# Nanobody designs against dephospho-CoA kinase

The target was dephospho-CoA kinase from a Gammaproteobacteria bacterium.

Target sequence: MSMFVVGLTGGIGSGKKIASDRFEELGVKVVDADIASRVVVEIGKPALSSIKGKFGSDVISDDGSLNRAKLREIIFKDDEAKSWLESLLHPLIGQHILDEIASATSRYVILVSPLLFETTQFQMCNRTF

Starting nanobody, numbered sequentially along the chain: EVQLVESGGGLVQAGGSLRLSCVASGITLGNYASAWYRQPPGNERDWVATIVFHITNYADSVKGRFTVSRDNAKNTLYLQMNSLEPEDTATYYCWDYRHDIWGQGTLVTVSS

The predicted pose of the binder on its target:
Amino acid sequence: MSMFVVGLTGGIGSGKKIASDRFEELGVKVVDADIASRVVVEIGKPALSSIKGKFGSDVISDDGSLNRAKLREIIFKDDEAKSWLESLLHPLIGQHILDEIASATSRYVILVSPLLFETTQFQMCNRTF
Amino acid sequence: EVQLVESGGGLVQAGGSLRLSCVASGITLGNYASAWYRQPPGNERDWVATIVFHITNYADSVKGRFTVSRDNAKNTLYLQMNSLEPEDTATYYCWDYRHDIWGQGTLVTVSS
């Protein structure tokens, strides 16, 4: 049976963390798209290697992790770089979210995303708030 | 035993085509994320293409020339490579996201 997925969206300060914490207290699985976006580029992940190869060592911090601020500066100035990065990461983020949903034991799942109405994430939801 | 085995590489003239295969055993590829990467001599592995369910994504350098696909009945990932250029010369690897495993690679050499 497919899982019922409720999307929770909003910007910083919108109260979505308070709402998502409340759902977790009730035993409902919460999947956070921002956390997923960080997991897929962790040290040891192939996407991180590709980002380094594409943009050079400047996007890698001293501890070997992704320098997200530097990467954001690069893609802000360069639409082709942004498109490349999105094409690399969005499928992996989507797969991570799907895996988290599939592992859920609750009757429904909350998907937290600041940009829920971008493409694939919205299509995963049965309802949005 | 869980493994991915690539095949179909070889020497081809510029403008030619090759079809790479990646057969999975010990796991089921299913609708989960699978990808092709390539490693040019002396360089990092570069992302080439990803398939999740039936949605495909490509690096800009290969769009319109390469097509990733999957045959779940054969548990096999494919990369159709058309209009090959010398810059496509690399060892091509398939990768399974869920198990974080790679194949051994298959060498593609494109001569001018």

All structures and effects below were predicted by computation, and no binding was measured.

## 1. Y32H+N57S+R98F

In the starting nanobody, Y32 (CDR1) lay against target Q95, N57 (CDR2) touched target S87 and P91, and R98 (CDR3) formed a salt bridge with target D99. Predicted affinity decreased sharply, and the starting design remained the current lead. No reliable complex emerged. Phenylalanine cannot pair with the charge on D99, a plausible cause, though the three mutations could not be separated.

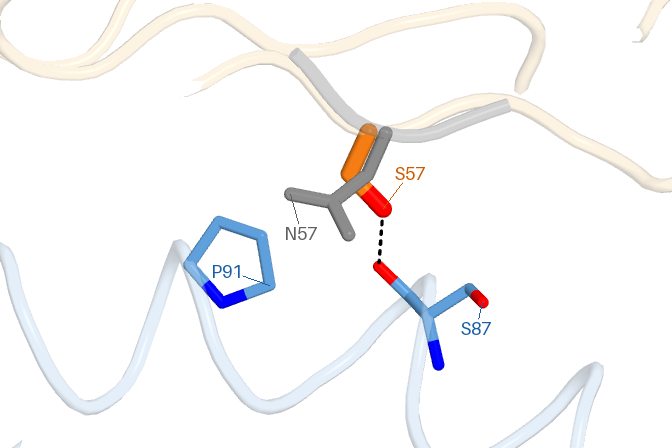
N57S near target S87 and P91, with the old side chain in gray, the new one in orange and target residues in blue. The close-ups each come from a single predicted structure, whose polar contacts are dashed; the description keeps to bonds found in a majority of the models.

## 2. V52I

Binder V52, in CDR2, rested on target P91. With isoleucine there, the modelled interaction got stronger, and this design became the current lead. I52 kept P91 and also reached target Q95, while neighboring binder F53 gained a contact with target L98. The extra carbon probably extended the nonpolar contact between the loop and this helical surface.

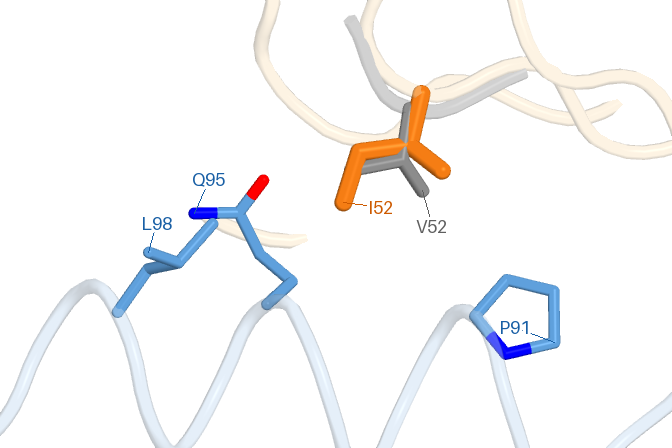
V52I with target P91, Q95 and L98.

## 3. Y97R

Binder Y97, in CDR3, sat against target V40, L92, Q95 and H96 and was hydrogen-bonded to H96. Arginine was predicted to be severely damaging, so the V52I design stayed ahead. The nanobody could no longer be placed with confidence. A flexible, charged side chain was probably a poor substitute for a flat ring beside the nonpolar V40 and L92.

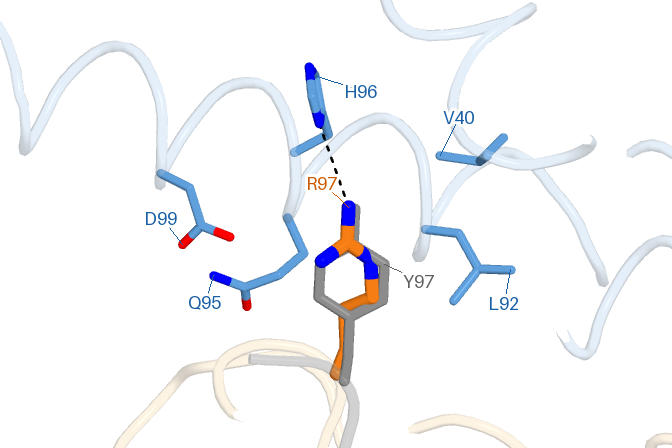
Y97R among target V40, L92, Q95, H96 and D99.

## 4. I55L

Binder I55, in CDR2, had no consistent contact with the target. Predicted affinity was essentially unchanged, and the mutation was not kept. L55 also stayed clear of the target, so exchanging one nonpolar shape for another presumably had little to act on.

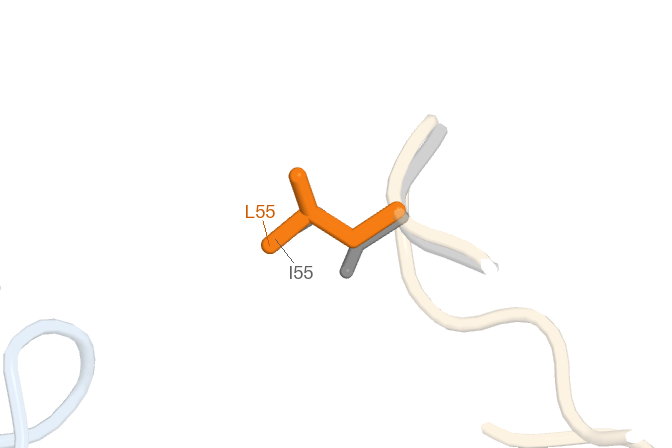
I55L, with no target residue close enough to be drawn.

## 5. Y32M+A33P+T50I

Binder Y32 and A33, in CDR1, both touched target Q95, with A33 hydrogen-bonding to it through the backbone. T50, in CDR2, lay against target P91. The design was predicted to bind far more weakly than the current lead and was dropped. Its placement on the target was uncertain. Proline lacks a backbone NH and restricts loop shape, so it may have disturbed the bond to Q95, although either other mutation could have contributed.

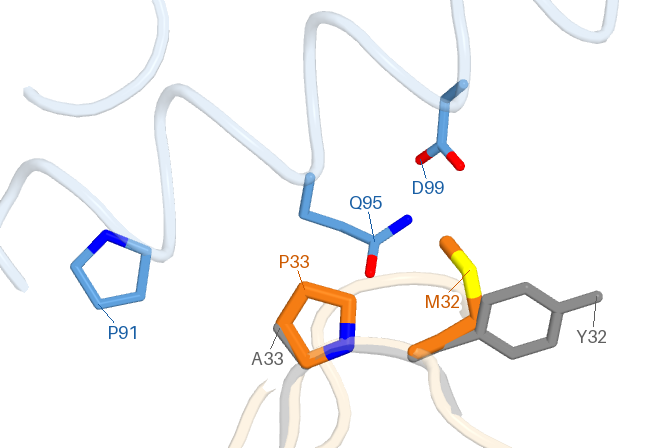
Y32M and A33P laid onto the earlier design's pose, with target P91, Q95 and D99.

## 6. A33G+A59F+R98P

Binder A33 made the backbone bond to target Q95, A59 (CDR2) only grazed target W84, and R98 paired with target D99. The modelled interaction got much weaker, and none of the mutations was retained. There was no dependable complex to inspect. Proline removed the charge facing D99, glycine may have loosened CDR1, and phenylalanine may have crowded W84, but their individual effects remained unknown.

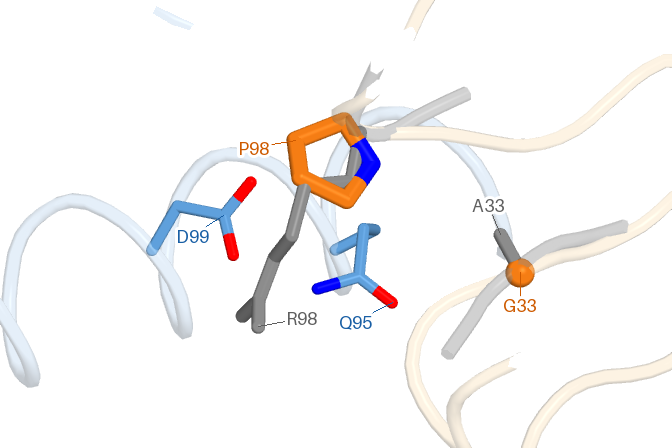
A33G and R98P laid onto the earlier design's pose, with target Q95 and D99.

## 7. S34T+I52V+Y97D

Binder S34, in CDR1, made no lasting target contact. I52 touched target P91 and Q95, and Y97 occupied its site among target V40, L92, Q95 and H96. Together the mutations were predicted to be highly damaging, leaving the current lead in place. No credible binding position was found. Y97D was a likely contributor, since it put a short, charged group where a ring had covered nonpolar surface.

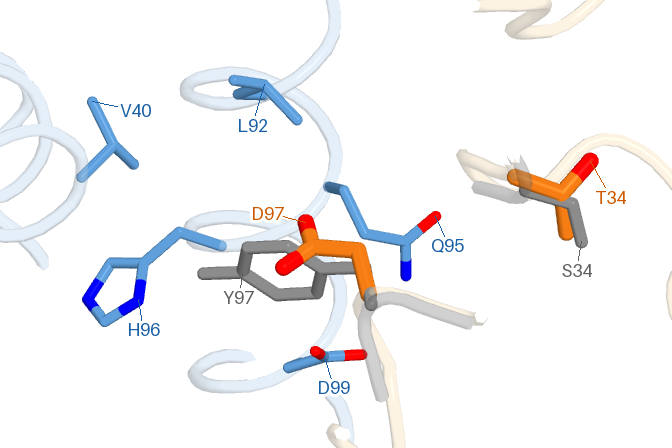
Y97D and S34T, with target V40, L92, Q95, H96 and D99.

## 8. H54N

Binder H54, in CDR2, did not regularly touch the target. Asparagine was predicted to be tolerated but brought no clear gain, so histidine was retained. N54 found no steady partner either, which probably explained why this polar exchange mattered so little.

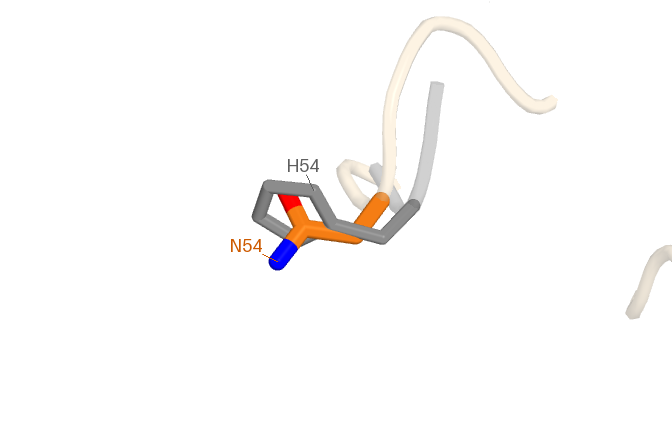
H54N, with no target residue near enough to be shown.

## 9. A33H+A59V+Y97H

Binder A33 was bonded to target Q95, A59 brushed target W84, and Y97 contacted target V40, L92, Q95 and H96. A large decrease in predicted affinity followed, and the current lead stood. The arrangement of the complex was unresolved. Histidine kept a ring at position 97, but a smaller, more polar one, and it added bulk at position 33 beside Q95. Either could have hurt, as could A59V.

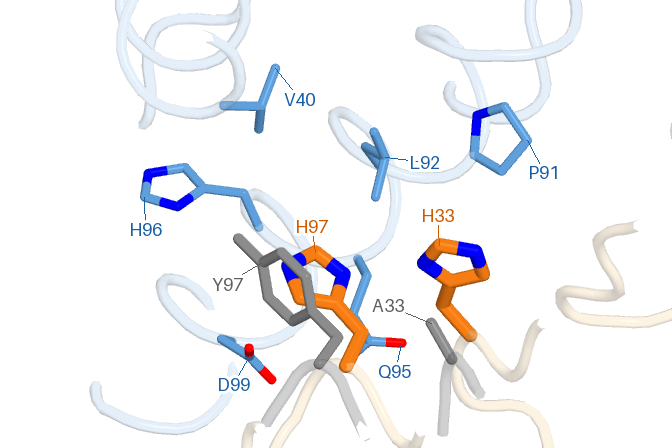
Y97H and A33H, with target V40, P91, L92, Q95, H96 and D99.

## 10. Y32K+A33V+N57G

Binder Y32 and A33 both met target Q95, while N57 lay over target S87 and P91. This combination was predicted to bind much more weakly and was set aside. It gave no trustworthy pose. Losing the ring and adding a branched side chain may have spoiled the fit of CDR1 around Q95, while glycine left no side chain to cover P91.

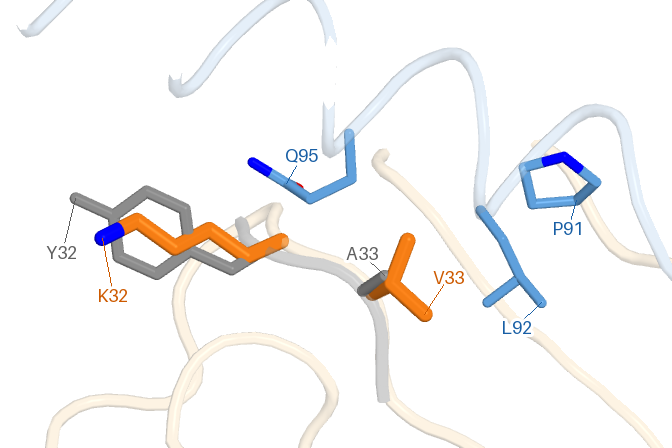
A33V and Y32K near target P91, L92 and Q95.

## 11. R98N

Binder R98 lay against target D99 and formed a salt bridge with it. With this mutation alone, predicted affinity decreased steeply, so arginine stayed. The nanobody had no well-defined position on the target. Asparagine is polar but short and neutral, suggesting that the site needed arginine's charge, its reach, or both.

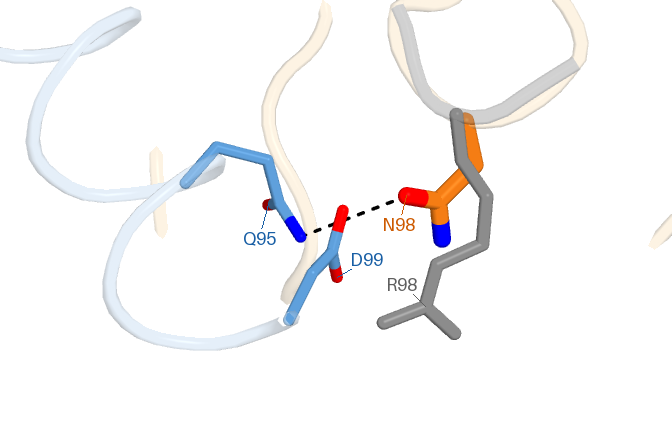
R98N beside target Q95 and D99.

## 12. N57F

Binder N57, in CDR2, contacted target S87 and P91. Phenylalanine was predicted to be advantageous, and the design carrying V52I+N57F became the current lead. F57 touched the same two residues, so the gain probably came from a better fit. Aromatic rings stack well against proline and offer more nonpolar surface than an amide does.

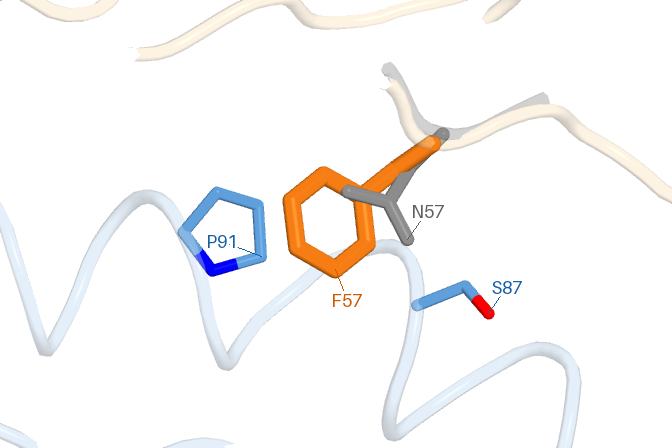
N57F with target S87 and P91.

## 13. R98I

In the current lead, binder R98 still made its salt bridge to target D99. The modelled interaction became far weaker with isoleucine, which was not carried forward. No convincing complex was obtained. A branched hydrocarbon offers nothing to a carboxylate, and the new ring at position 57 apparently could not make up for the lost pairing.

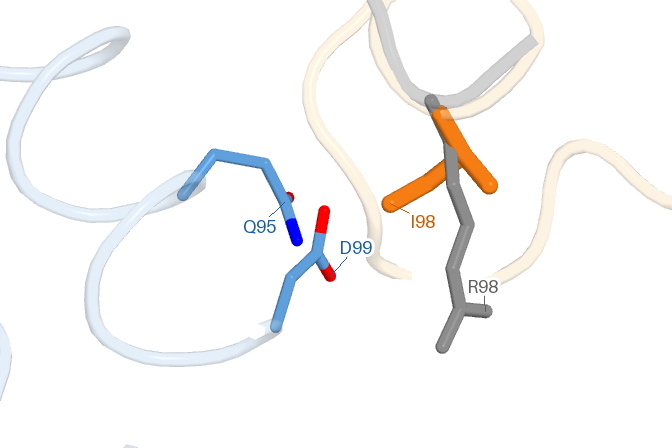
R98I laid onto the earlier design's pose, with target Q95 and D99.

## 14. S34V+I52V+A59G

Binder S34 had no steady target contact, I52 now touched target Q95 and M124, and A59 skimmed target W84. Predicted affinity increased, making this design the current lead, with F57 retained and position 52 back to its original valine.

V52 kept M124 but not Q95, and binder F53 gained a contact with target R127. V34 remained out of steady contact, and G59 still only grazed W84. CDR2 may have settled differently against the helical surface around M124 and R127, but the contacts did not reveal which mutation was responsible.

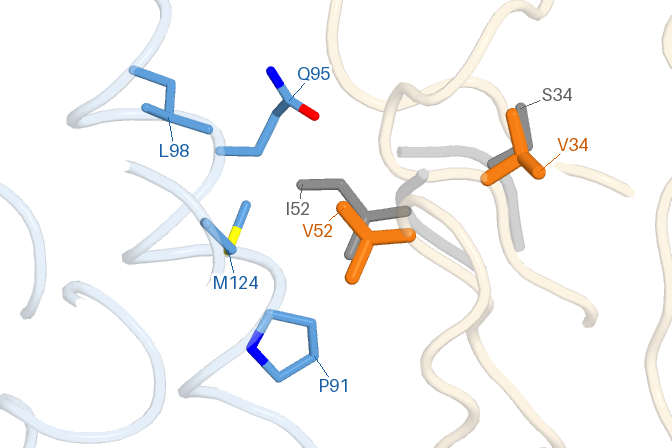
I52V and S34V, with target P91, Q95, L98 and M124.

## 15. R98L

Binder R98 now touched target Q95 as well as forming the salt bridge to target D99. Leucine was predicted to be very damaging, and design 14 remained the current lead. The pose was again unreliable. Like isoleucine, leucine could supply nonpolar contact but no charge, which pointed once more to the pairing with D99.

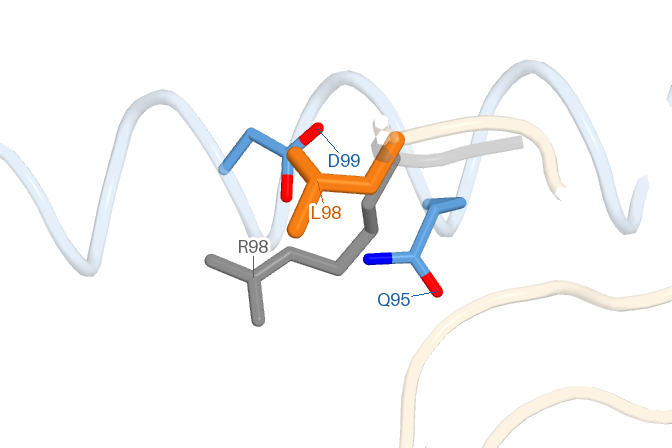
R98L next to target Q95 and D99.

## 16. R98N

This mutation was repeated on the current lead, where binder R98 contacted target Q95 and paired with target D99. The design was predicted to bind far more weakly and was discarded. This time a complex could be modelled, in which N98 made only glancing contact with Q95 and D99. Binder V52 also lost target M124, and F53 lost target R127. The salt bridge may therefore have helped position the whole nanobody, including CDR2.

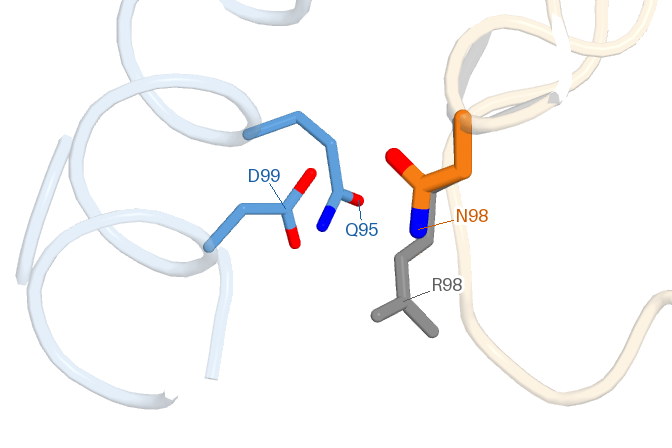
R98N with target Q95 and D99.

## Overall best design

Design 14 was the best overall, differing from the start by S34V+N57F+A59G. It was predicted to bind far more tightly than the starting nanobody, with moderate confidence in the modelled interface.

Its sequence: EVQLVESGGGLVQAGGSLRLSCVASGITLGNYAVAWYRQPPGNERDWVATIVFHITFYGDSVKGRFTVSRDNAKNTLYLQMNSLEPEDTATYYCWDYRHDIWGQGTLVTVSS

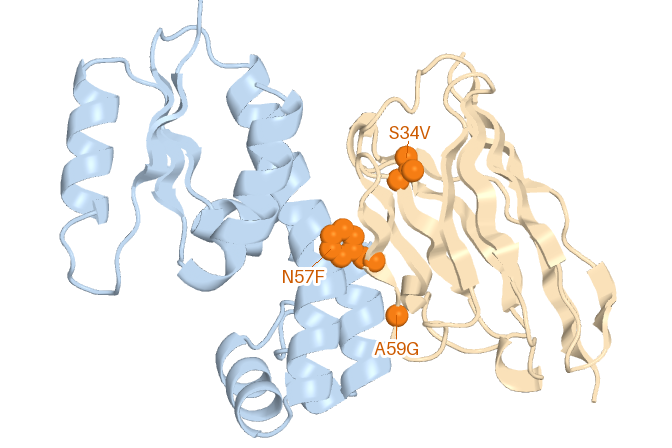
The whole final complex, with the target in pale blue, the binder in pale orange and the side chains that differ from the start as orange spheres.

## What the predictions favored

In CDR3, the predictions favored a long, positively charged side chain at binder position 98, facing target D99, and tyrosine at 97, against target V40, L92, Q95 and H96. Neutral replacements for R98 and charged replacements for Y97 were the clearest things to avoid.

In CDR2, they favored an aromatic ring at 57 over target S87 and P91, and an aliphatic residue at 52, where the choice of valine or isoleucine may have depended on the other mutations. Binder F53 ended against target M124 and R127. H54 and I55 tolerated conservative changes while out of contact, but later reached target R127 and Q123, respectively, so that tolerance may not carry over. V34 and G59 were favored only in combination with I52V.

In CDR1, the predictions supported keeping Y32 and A33 against target Q95, although both were only ever mutated alongside other residues.

The framework contacts went untested. Binder Y37 and W102, along with W95 of CDR3, covered target P46, and W47 lay against target W84, S87 and L88. Binder R45 and W47 made backbone hydrogen bonds to target S50, while E44 and D60 paired with target K52 and K54. The predictions favored leaving these contacts and CDR3 intact while refining the nonpolar fit of CDR2.